# Shaping an antibody against the YhdI helix-turn-helix domain

A phenylalanine on a helix offers its aromatic ring to the antibody at this site on the GntR-type HTH domain of YhdI, an uncharacterized transcriptional regulator from Bacillus subtilis. All structures and outcomes here are model predictions, not experimental results.

Target sequence: TPLYEQLYTFFKQEISHARITKGTRLPSKRRLSSLLDVSTATIERAYEQLTAEGYVKSKPKIGWFAAEV

Starting antibody Fv: VH: EVQLVESGGGLVQPGGSLRLSCAASGFPFSFLYMNWVRQAPGKGLEWVGEIRLKTNSYTTHYAESVKGRFTISRDDSKNSLYLQMNSLKTEDTAVYYCARAFKFESGDDYYHFLEDPWGQGTTVTVSS VL: DIVMTQTPLSLSVTPGQPASISCKSSQSLVKGGGKTYLNWVLQKPGQSPQRLIYEASRRASGVPDRFSGSGSGTDFTLKISRVEAEDVGVYYCMQVLTYYTFGQGTKLEIK

Predicted structure:
């Protein structure tokens, strides 16, 4: 299973079940990349897919946040 | 669905050893710090220790009460967490739970995802 | 190690009445950015622990608004505005700044 799909599925599941509560700031791409040894491009793809589907809200120059689902 | 299943508990004499396991499923196990927490009969919760990620060289940290006697390890290929308990004492008698955490340490920001559910526990009894 | 001290260790409350639990840490639980690394956890009889409050004052999802947390620094309070029968169990404060440390627990019972 591709890493971006694992990231996407993980965050989707945690947000949907309210284990990551709405308004929670997600890790920056750089910090998550360092922690999981995954490229920032892979993380960006996952965050963008989550944003497109309404699970995440991007606030430019601030970060990514769990959305109200 | 997220599941954490502890096993390996039992009756053991003081000074003995026991190895606990925690089988994880329903989430990418390798993304998460893992923890052991215990609860002695009729008493409160006590954190036992934490193991971090491969990128942290699987570093571990322990409560003072178990330091030097307990060792946490993980096998990401088997989605499994372990607790090796040596030199067991009667005060180690407890239900042992595994729990996951998604957190970061860097700069002034500290991301902390305290995760439910916890596992169901496995019982260790240390007595003569 | 950060020591967490709860008072009282036991509460007996008439249904519908308020309850208040205090927690004191041996060190400040506030870090840069102003976040407070204090959680409240409830363990109902026969169940695994569940999170009630995080960051000292934020309710976890699904937690009724009769539960509220307050405090900063080293002194924290959990309040239940109207205790219900389902609220019985043991309440723990828990620091999450440096690993984890639980308070001794406060057993809540219904009179």
């Amino acid at each position: 299973t591709p890493l971006y799909e694992q990231l996407y599925t993980f965050f989707k599941q945690e947000i949907s079940h309210a284990r990551i509560t709405k308004g929670t700031r997600l890790p920056s791409k750089r910090r998550l990349s360092s922690l999981l040894d995954v490229s920032t491009a892979t993380i960006e793809r996952a965050y963008e897919q989550l944003t497109a589907e309404g699970y995440v809200k991007s606030k430019p120059k601030i970060g990514w946040f769990a959305a109200e689902v | 669905e997220v599941q954490l299943v502890e096993s390996g508990g039992g009756l053991v004499q003081p000074g003995g050893s026991l190895r606990l396991s925690c089988a994880a499923s329903g989430f990418p196990f390798s993304f998460l710090y893992m923890n052991w927490v215990r609860q002695a009969p009729g008493k409160g919760l006590e954190w036992v220790g934490e193991i971090r990620l491969k990128t942290n060289s699987y570093t571990t940290h322990y409560a003072e009460s178990v330091k030097g006697r307990f060792t946490i390890s993980r096998d990401d290929s088997k989605n499994s967490l372990y607790l090796q308990m040596n030199s067991l004492k009667t005060e180690d008698t407890a239900v042992y739970y595994c729990a996951r955490a998604f957190k970061f340490e860097s700069g002034d920001d500290y991301y902390h995802f305290l995760e439910d559910p916890w596992g169901q526990g496995t019982t260790v009894t240390v007595s003569s | 190690d950060i020591v967490m001290t709860q008072t009282p260790l036991s509460l007996s409350v008439t249904p519908g009445q308020p309850a208040s639990i205090s927690c004191k840490s041996s060190q400040s639980l506030v870090k840069g950015g102003g976040k407070t690394y204090l959680n409240w956890v409830l363990q109902k009889p026969g169940q695994s622990p569940q999170r009630l409050i995080y960051e000292a004052s934020r309710r976890a999802s699904g937690v009724p608004d009769r539960f509220s947390g307050s405090g900063s620094g080293t002194d924290f309070t959990l309040k239940i505005s109207r205790v219900e029968a389902e609220d019985v169990g043991v309440y723990y404060c828990m620091q999450v700044l440096t690993y984890y440390t639980f308070g001794q627990g406060t057993k809540l019972e219904i009179k």

Numbering is sequential along each chain. Antibody residues are marked VH or VL, and unmarked residues belong to the target.

That phenylalanine, F10, initially meets VH P28, VH L32 and VH F102. VH F31 lies against Q6, L7 and L36, while VH L53 and VH T55 touch L35. VH R100 forms a salt bridge with E14. This design is the first lead.

## VH S106W

Q: Is the VH S106W variant predicted to be a stronger binder?

A: No, a weaker one. In CDR-H3, serine only grazes R31. Tryptophan reaches F11, P27 and L35 and hydrogen-bonds to R31 through its backbone, but the antibody shifts and VH F102 loses F10 and F11. The new ring may displace a more useful one.

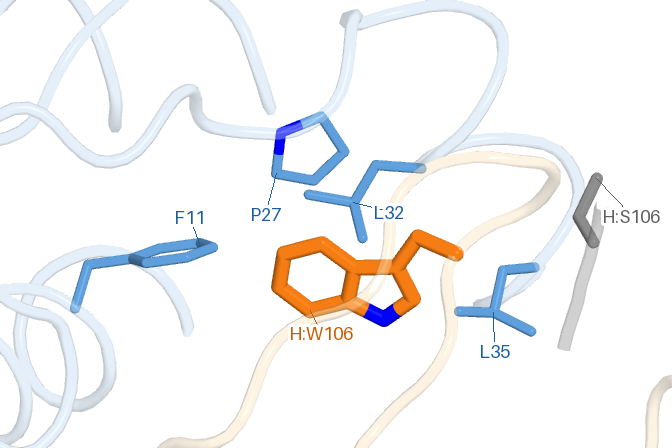
VH S106W near target F11, P27, L32 and L35, with the old side chain gray, the new one orange and target residues blue. Here and below, any dashes link polar atoms that lie close in one sampled model; a bond that most other predictions lack is treated as absent in the text.

## VH F104R and VH D116W

Q: Is the variant with VH F104R and VH D116W a poorer binder than the current lead?

A: Yes, it is predicted to be far poorer. These CDR-H3 positions originally rest on P27 and skim R19, respectively. The variant cannot be placed reliably on the target, so no new contacts explain the loss.

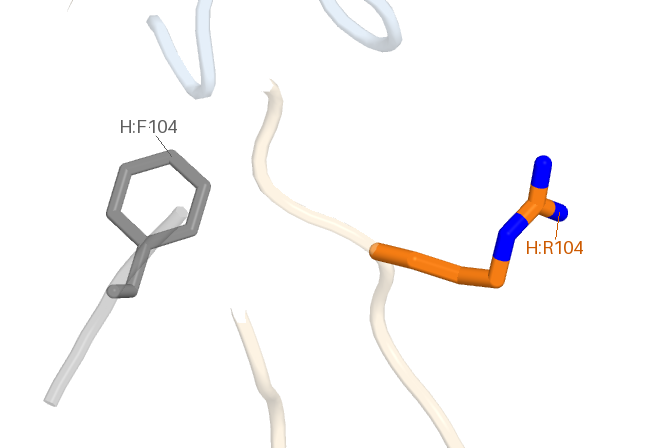
VH F104R, with no target residue close enough to draw.

## VH F104R

Q: Does VH F104R alone improve binding?

A: No; predicted binding is neither better nor worse, and the lead stays. Arginine trades the ring's contact with P27 for packing and a hydrogen bond at T24. This tolerance suggests that the previous loss comes from VH D116W or the combination.

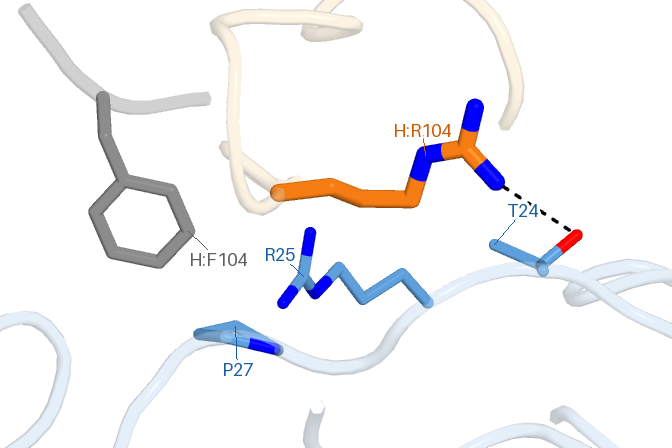
VH F104R near target T24, R25 and P27.

## VH T55Y, VH F104I and VH F113I

Q: Do VH T55Y, VH F104I and VH F113I damage the interface?

A: Yes, predicted binding suffers greatly. In the lead, the CDR-H2 threonine hydrogen-bonds to the L35 backbone, and the phenylalanines meet P27 and I20. No dependable arrangement emerges for the variant. Tyrosine may be too long to preserve that bond, but its effect is not isolated.

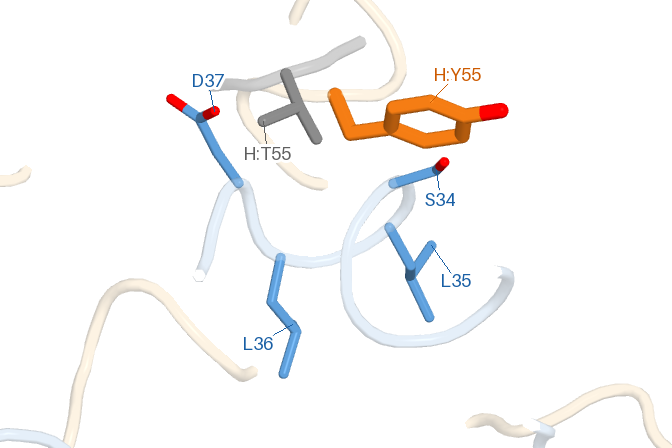
VH T55Y near target S34, L35, L36 and D37.

## VH D108S and VH H112L

Q: What is the verdict on VH D108S with VH H112L?

A: Neutral; computed binding is flat, and the pair is not kept. Neither CDR-H3 position holds a steady target contact before or after. Nearby, VH Y110 gains L26 and P27, and VH F102 exchanges L32 for I20, without net benefit.

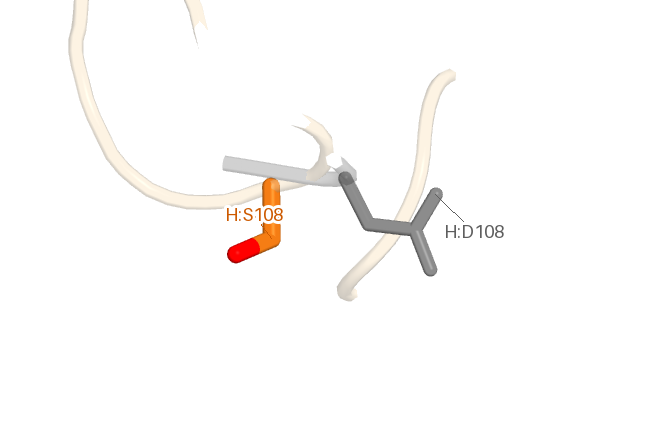
VH D108S, with no target residue close enough to draw.

## VH K103L, VH D116G and VL G34E

Q: Are VH K103L, VH D116G and VL G34E harmful or helpful to the complex?

A: Helpful in the prediction, and this variant becomes the current lead. Where lysine only brushes L35, VH L103 settles against P27 and L35 as the antibody shifts. Leucine plausibly suits this nonpolar patch better than a charged side chain, though the credit cannot be divided. VH G116 skims R19 as aspartate did, and VL position 34 in CDR-L1 still has no lasting contact.

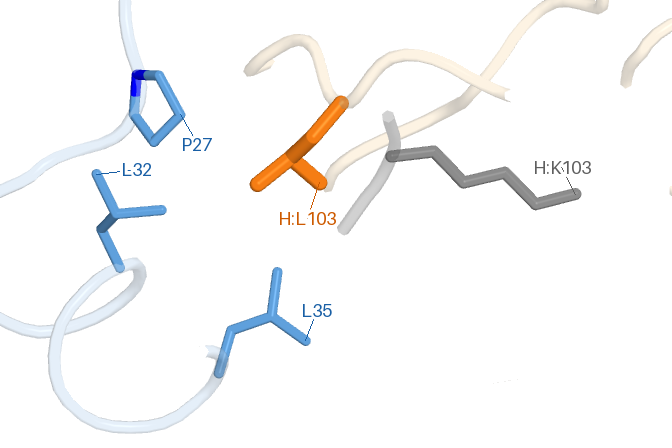
VH K103L near target P27, L32 and L35.

## VH L103K and VH G116D

Q: Do VH L103K and VH G116D make a stronger binder?

A: No, it is predicted to be weaker. Lysine gives up leucine's packing on P27 and L35. Aspartate forms a salt bridge with R19 but sits near the like-charged E14. Since VL E34 remains, the earlier gain appears to depend on one or both VH substitutions.

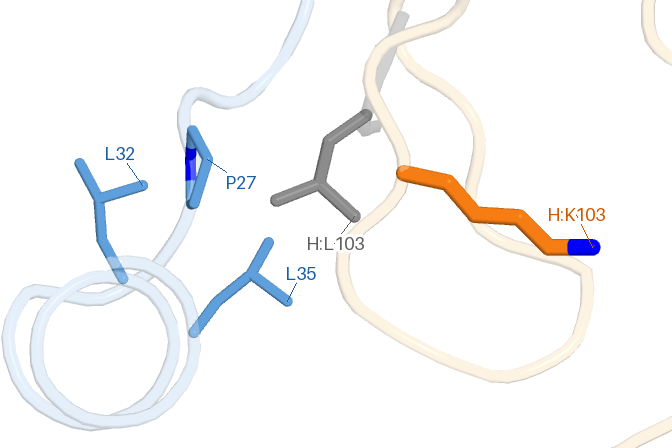
VH L103K near target P27, L32 and L35.

## VH F31S, VH L53Q and VH T55L

Q: Do VH F31S, VH L53Q and VH T55L give a poorer binder than the current lead?

A: Yes, far poorer as modelled. The lead's CDR-H1 ring covers Q6, L7 and L36, while the CDR-H2 pair holds L35. The variant has no trustworthy placement, perhaps because it removes both hydrophobic surface and threonine's hydrogen-bonding hydroxyl.

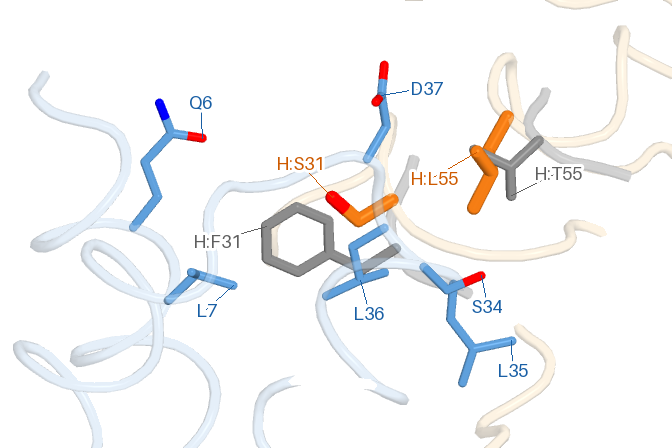
VH T55L and VH F31S near target Q6, L7, L35 and L36.

## VH P28W, VH T55M and VH E105L

Q: Do VH P28W, VH T55M and VH E105L represent an improvement?

A: No, a large predicted regression. In the lead, proline rests on F10, threonine bonds to the L35 backbone, and glutamate pairs with R25 and bonds to the S28 backbone. The variant's geometry is uncertain, but methionine and leucine side chains cannot supply those polar bonds, which may contribute.

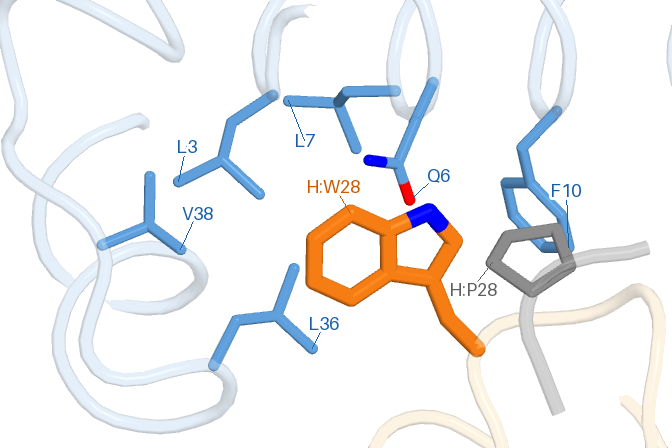
VH P28W near target L3, Q6, L7 and F10.

## VH T55Y and VL A60T

Q: Does VH T55Y with VL A60T damage the interface?

A: Yes, binding is expected to suffer badly. Tyrosine lies against S34 and L35 but loses threonine's bond to the L35 backbone, and VH L103 leaves P27. The CDR-L2 substitution merely adds a faint touch of A18 to that of T21, making tyrosine the likelier cause.

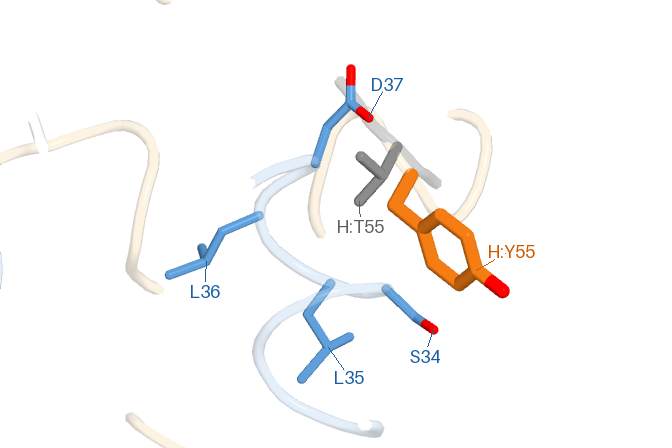
VH T55Y near target S34, L35, L36 and D37.

## VH S30H and VH E115I

Q: What verdict do VH S30H and VH E115I receive?

A: Favourable; predicted binding goes up, and both join the lead. In CDR-H1, histidine lightly reaches L3 and Q6, where serine had no steady partner. In CDR-H3, glutamate's packing on R19 gives way to isoleucine's glancing contact with E14 and R19. VH Y33 gains L35, and VH F102 gains F11 and P27, so the benefit may be indirect.

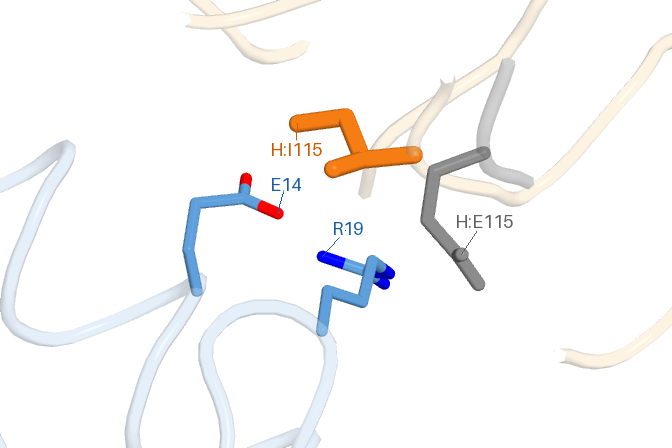
VH E115I near target E14 and R19.

## VH L103F and VH F104K

Q: Is the variant with VH L103F and VH F104K a stronger binder?

A: No, it is modelled as weaker. Phenylalanine keeps leucine's partners, P27, R31 and L35, and lysine keeps T24. The contacts do not explain the decline, though a rigid ring may fit less comfortably than leucine.

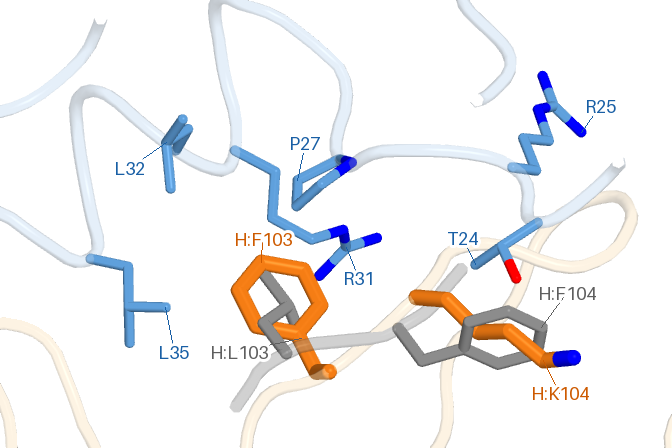
VH L103F and VH F104K near target T24, P27, R31 and L35.

## VH H112L

Q: Is the VH H112L variant a poorer binder than the current lead?

A: No, it is predicted to be slightly better and is carried forward. Histidine grazes L35, whereas leucine has no stable target contact. VH E105 gains a backbone-to-backbone hydrogen bond with R25 and packing on L26, suggesting a small adjustment of CDR-H3.

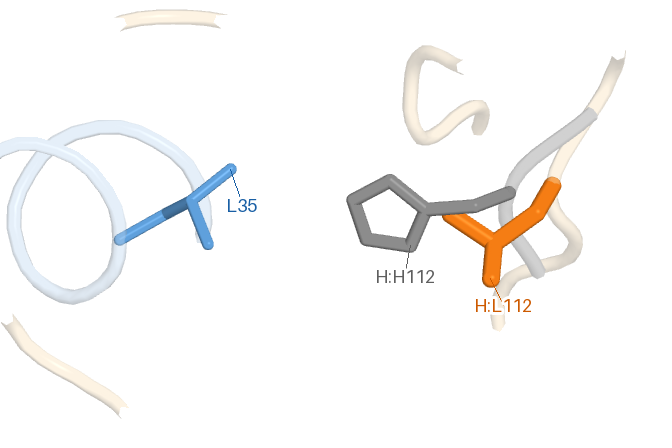
VH H112L near target L35.

## VH T55N and VL A60H

Q: Do VH T55N and VL A60H improve binding?

A: No; computed binding is about the same, so the lead stands. Asparagine bonds to the backbone of S34 instead of L35 and touches D37. Histidine, replacing an alanine that skims T21, bonds to the A18 backbone and meets R19 and T21. These gains may be offset by VH L103 losing P27 and L35.

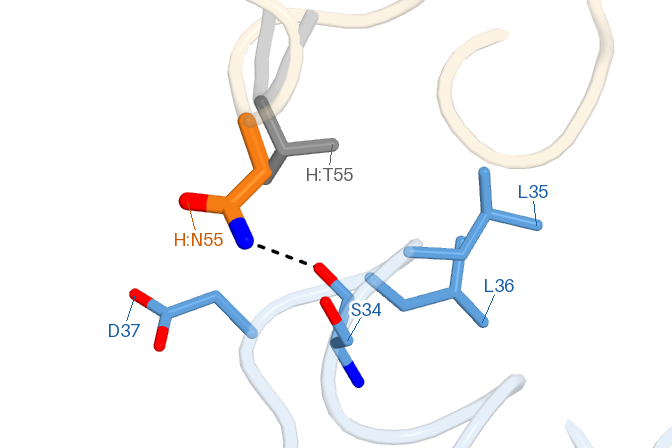
VH T55N near target S34, L35, L36 and D37.

## VH H30T and VH E105F

Q: Do VH H30T and VH E105F damage the interface?

A: Yes, modelled binding suffers severely. Threonine loses the hydrogen bond that histidine now makes to Q6. The lead's glutamate lies along R25 through S28, hydrogen-bonding to the backbone and forming a salt bridge with R31. Phenylalanine retains only packing on P27 and R31, probably a poor exchange on this polar, positively charged stretch.

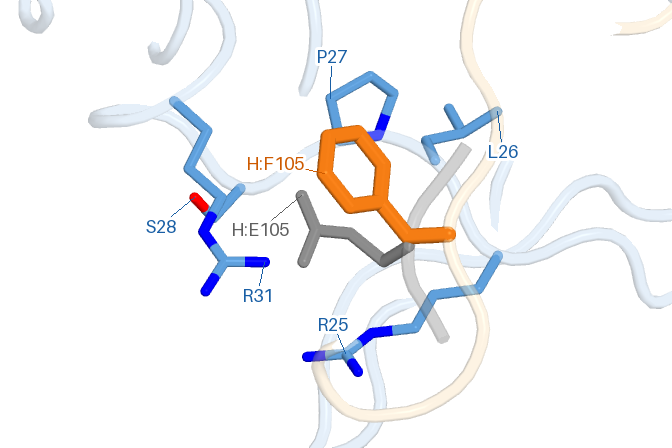
VH E105F near target R25, L26, P27, S28 and R31.

## VH L53I and VH T55M

Q: What is the verdict on VH L53I with VH T55M?

A: Unfavourable; predicted binding falls sharply. Isoleucine still meets L35, but methionine rests on D37, giving up threonine's packing and hydrogen bond at L35. This again suggests that a small polar side chain suits this helix end.

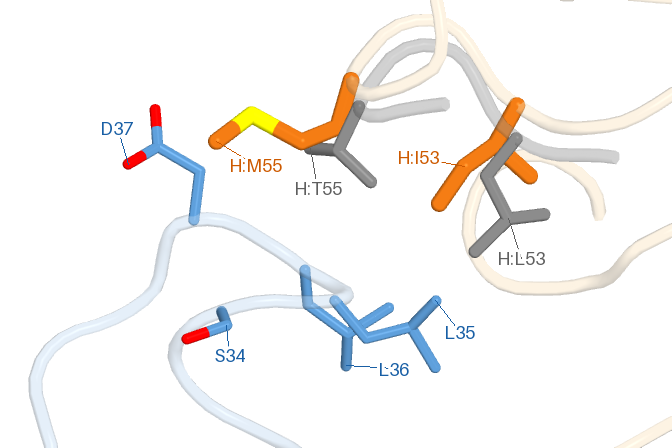
VH T55M and VH L53I near target S34, L35, L36 and D37.

## VH R52E and VH F113E

Q: Are VH R52E and VH F113E harmful or helpful?

A: Slightly helpful in the prediction, and both are kept. Neither position, in CDR-H2 and CDR-H3 respectively, steadily touches the target in the current lead or the variant. Added negative charge might complement the site's arginines at a distance, but direct contacts offer no explanation.

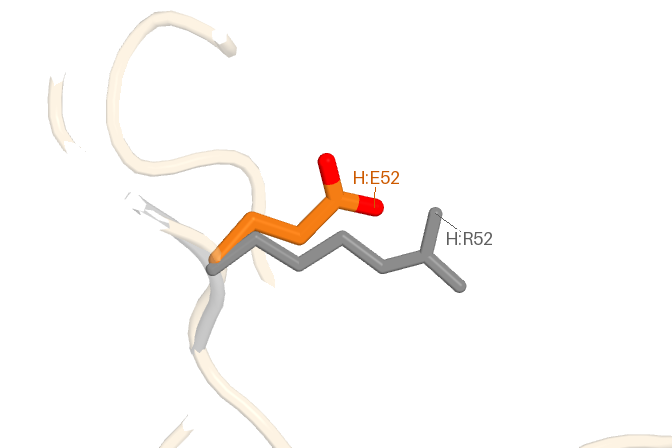
VH R52E, with no target residue close enough to draw.

## VH L32F, VH L103F and VH I115M

Q: Do VH L32F, VH L103F and VH I115M make a stronger binder?

A: No, it is expected to be weaker. VH F32 keeps F10, VH F103 adds target L32, and VH M115 turns light touches into packing on E14, R19 and I20. However, VH H30 loses its bond to Q6 and VH Y33 leaves L35. The larger rings may unsettle their neighbours.

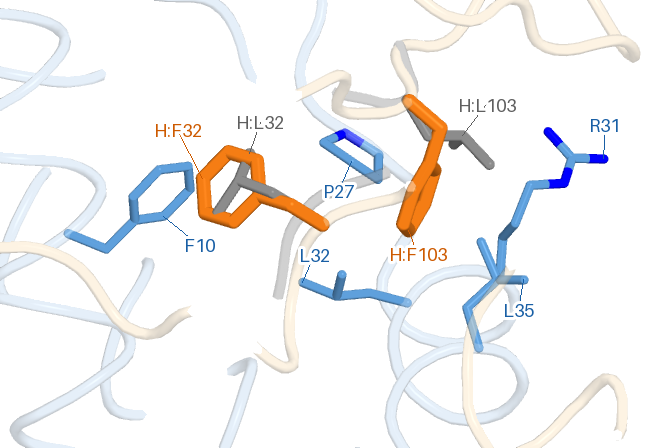
VH L103F and VH L32F near target F10, P27, R31, L32 and L35.

## VH N56M and VH P117Q

Q: Do VH N56M and VH P117Q give a poorer binder than the current lead?

A: No, an equivalent one by prediction, and neither is kept. In CDR-H2, methionine brushes L35 just as asparagine does. At the end of CDR-H3, glutamine loosens proline's contact with R19, while VL S61 gains T21 and K22, possibly compensating.

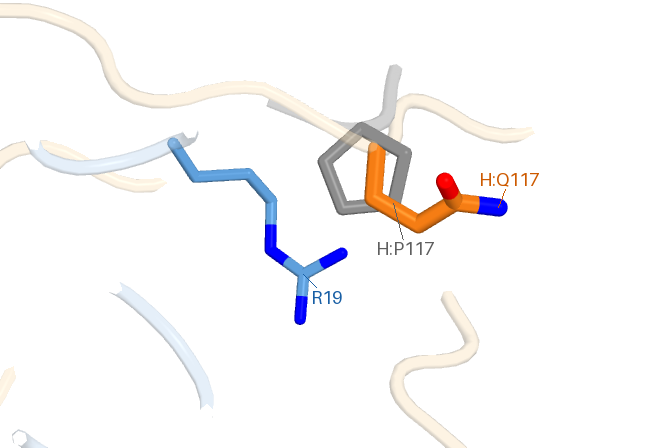
VH P117Q near target R19.

## What this target wants from a binder

The best design carries S30H, R52E, K103L, H112L, F113E, E115I and D116G in VH, plus G34E in VL. It is predicted to bind far better than the start, with a confidently modelled interface.

Final sequence: VH: EVQLVESGGGLVQPGGSLRLSCAASGFPFHFLYMNWVRQAPGKGLEWVGEIELKTNSYTTHYAESVKGRFTISRDDSKNSLYLQMNSLKTEDTAVYYCARAFLFESGDDYYLELIGPWGQGTTVTVSS VL: DIVMTQTPLSLSVTPGQPASISCKSSQSLVKGGEKTYLNWVLQKPGQSPQRLIYEASRRASGVPDRFSGSGSGTDFTLKISRVEAEDVGVYYCMQVLTYYTFGQGTKLEIK

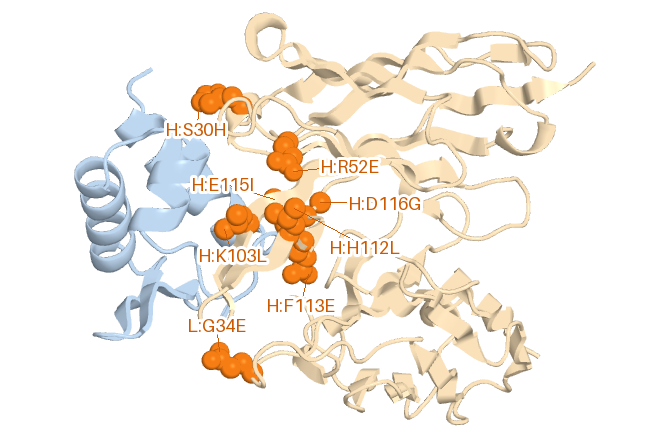
The final complex, with the target pale blue, the binder pale orange and side chains that differ from the start as orange spheres.

The predictions favor hydrophobic cover for F10 from VH P28, VH F31, VH L32 and VH F102, and for L35 from VH Y33, VH L53 and VH L103. At VH 103, designs with leucine fare better than those with lysine or phenylalanine, although other substitutions always accompany the comparison.

Around that core, they favor well-placed polar groups: a small hydrogen-bonding residue at VH 55, glutamate at VH 105 for R31 and the S28 backbone, VH R100 opposite E14, and VH H30 beside Q6. VH 104 tolerates arginine, and positions without steady contacts can offer slight gains.

The predictions argue against tryptophan at VH 106 and probably VH 116. Every variant with tyrosine, leucine or methionine at VH 55, or a hydrophobic residue at VH 105, fares far worse, though none isolates that substitution. Extra bulk appears to be a poor trade when it costs an existing hydrogen bond or displaces a well-seated ring.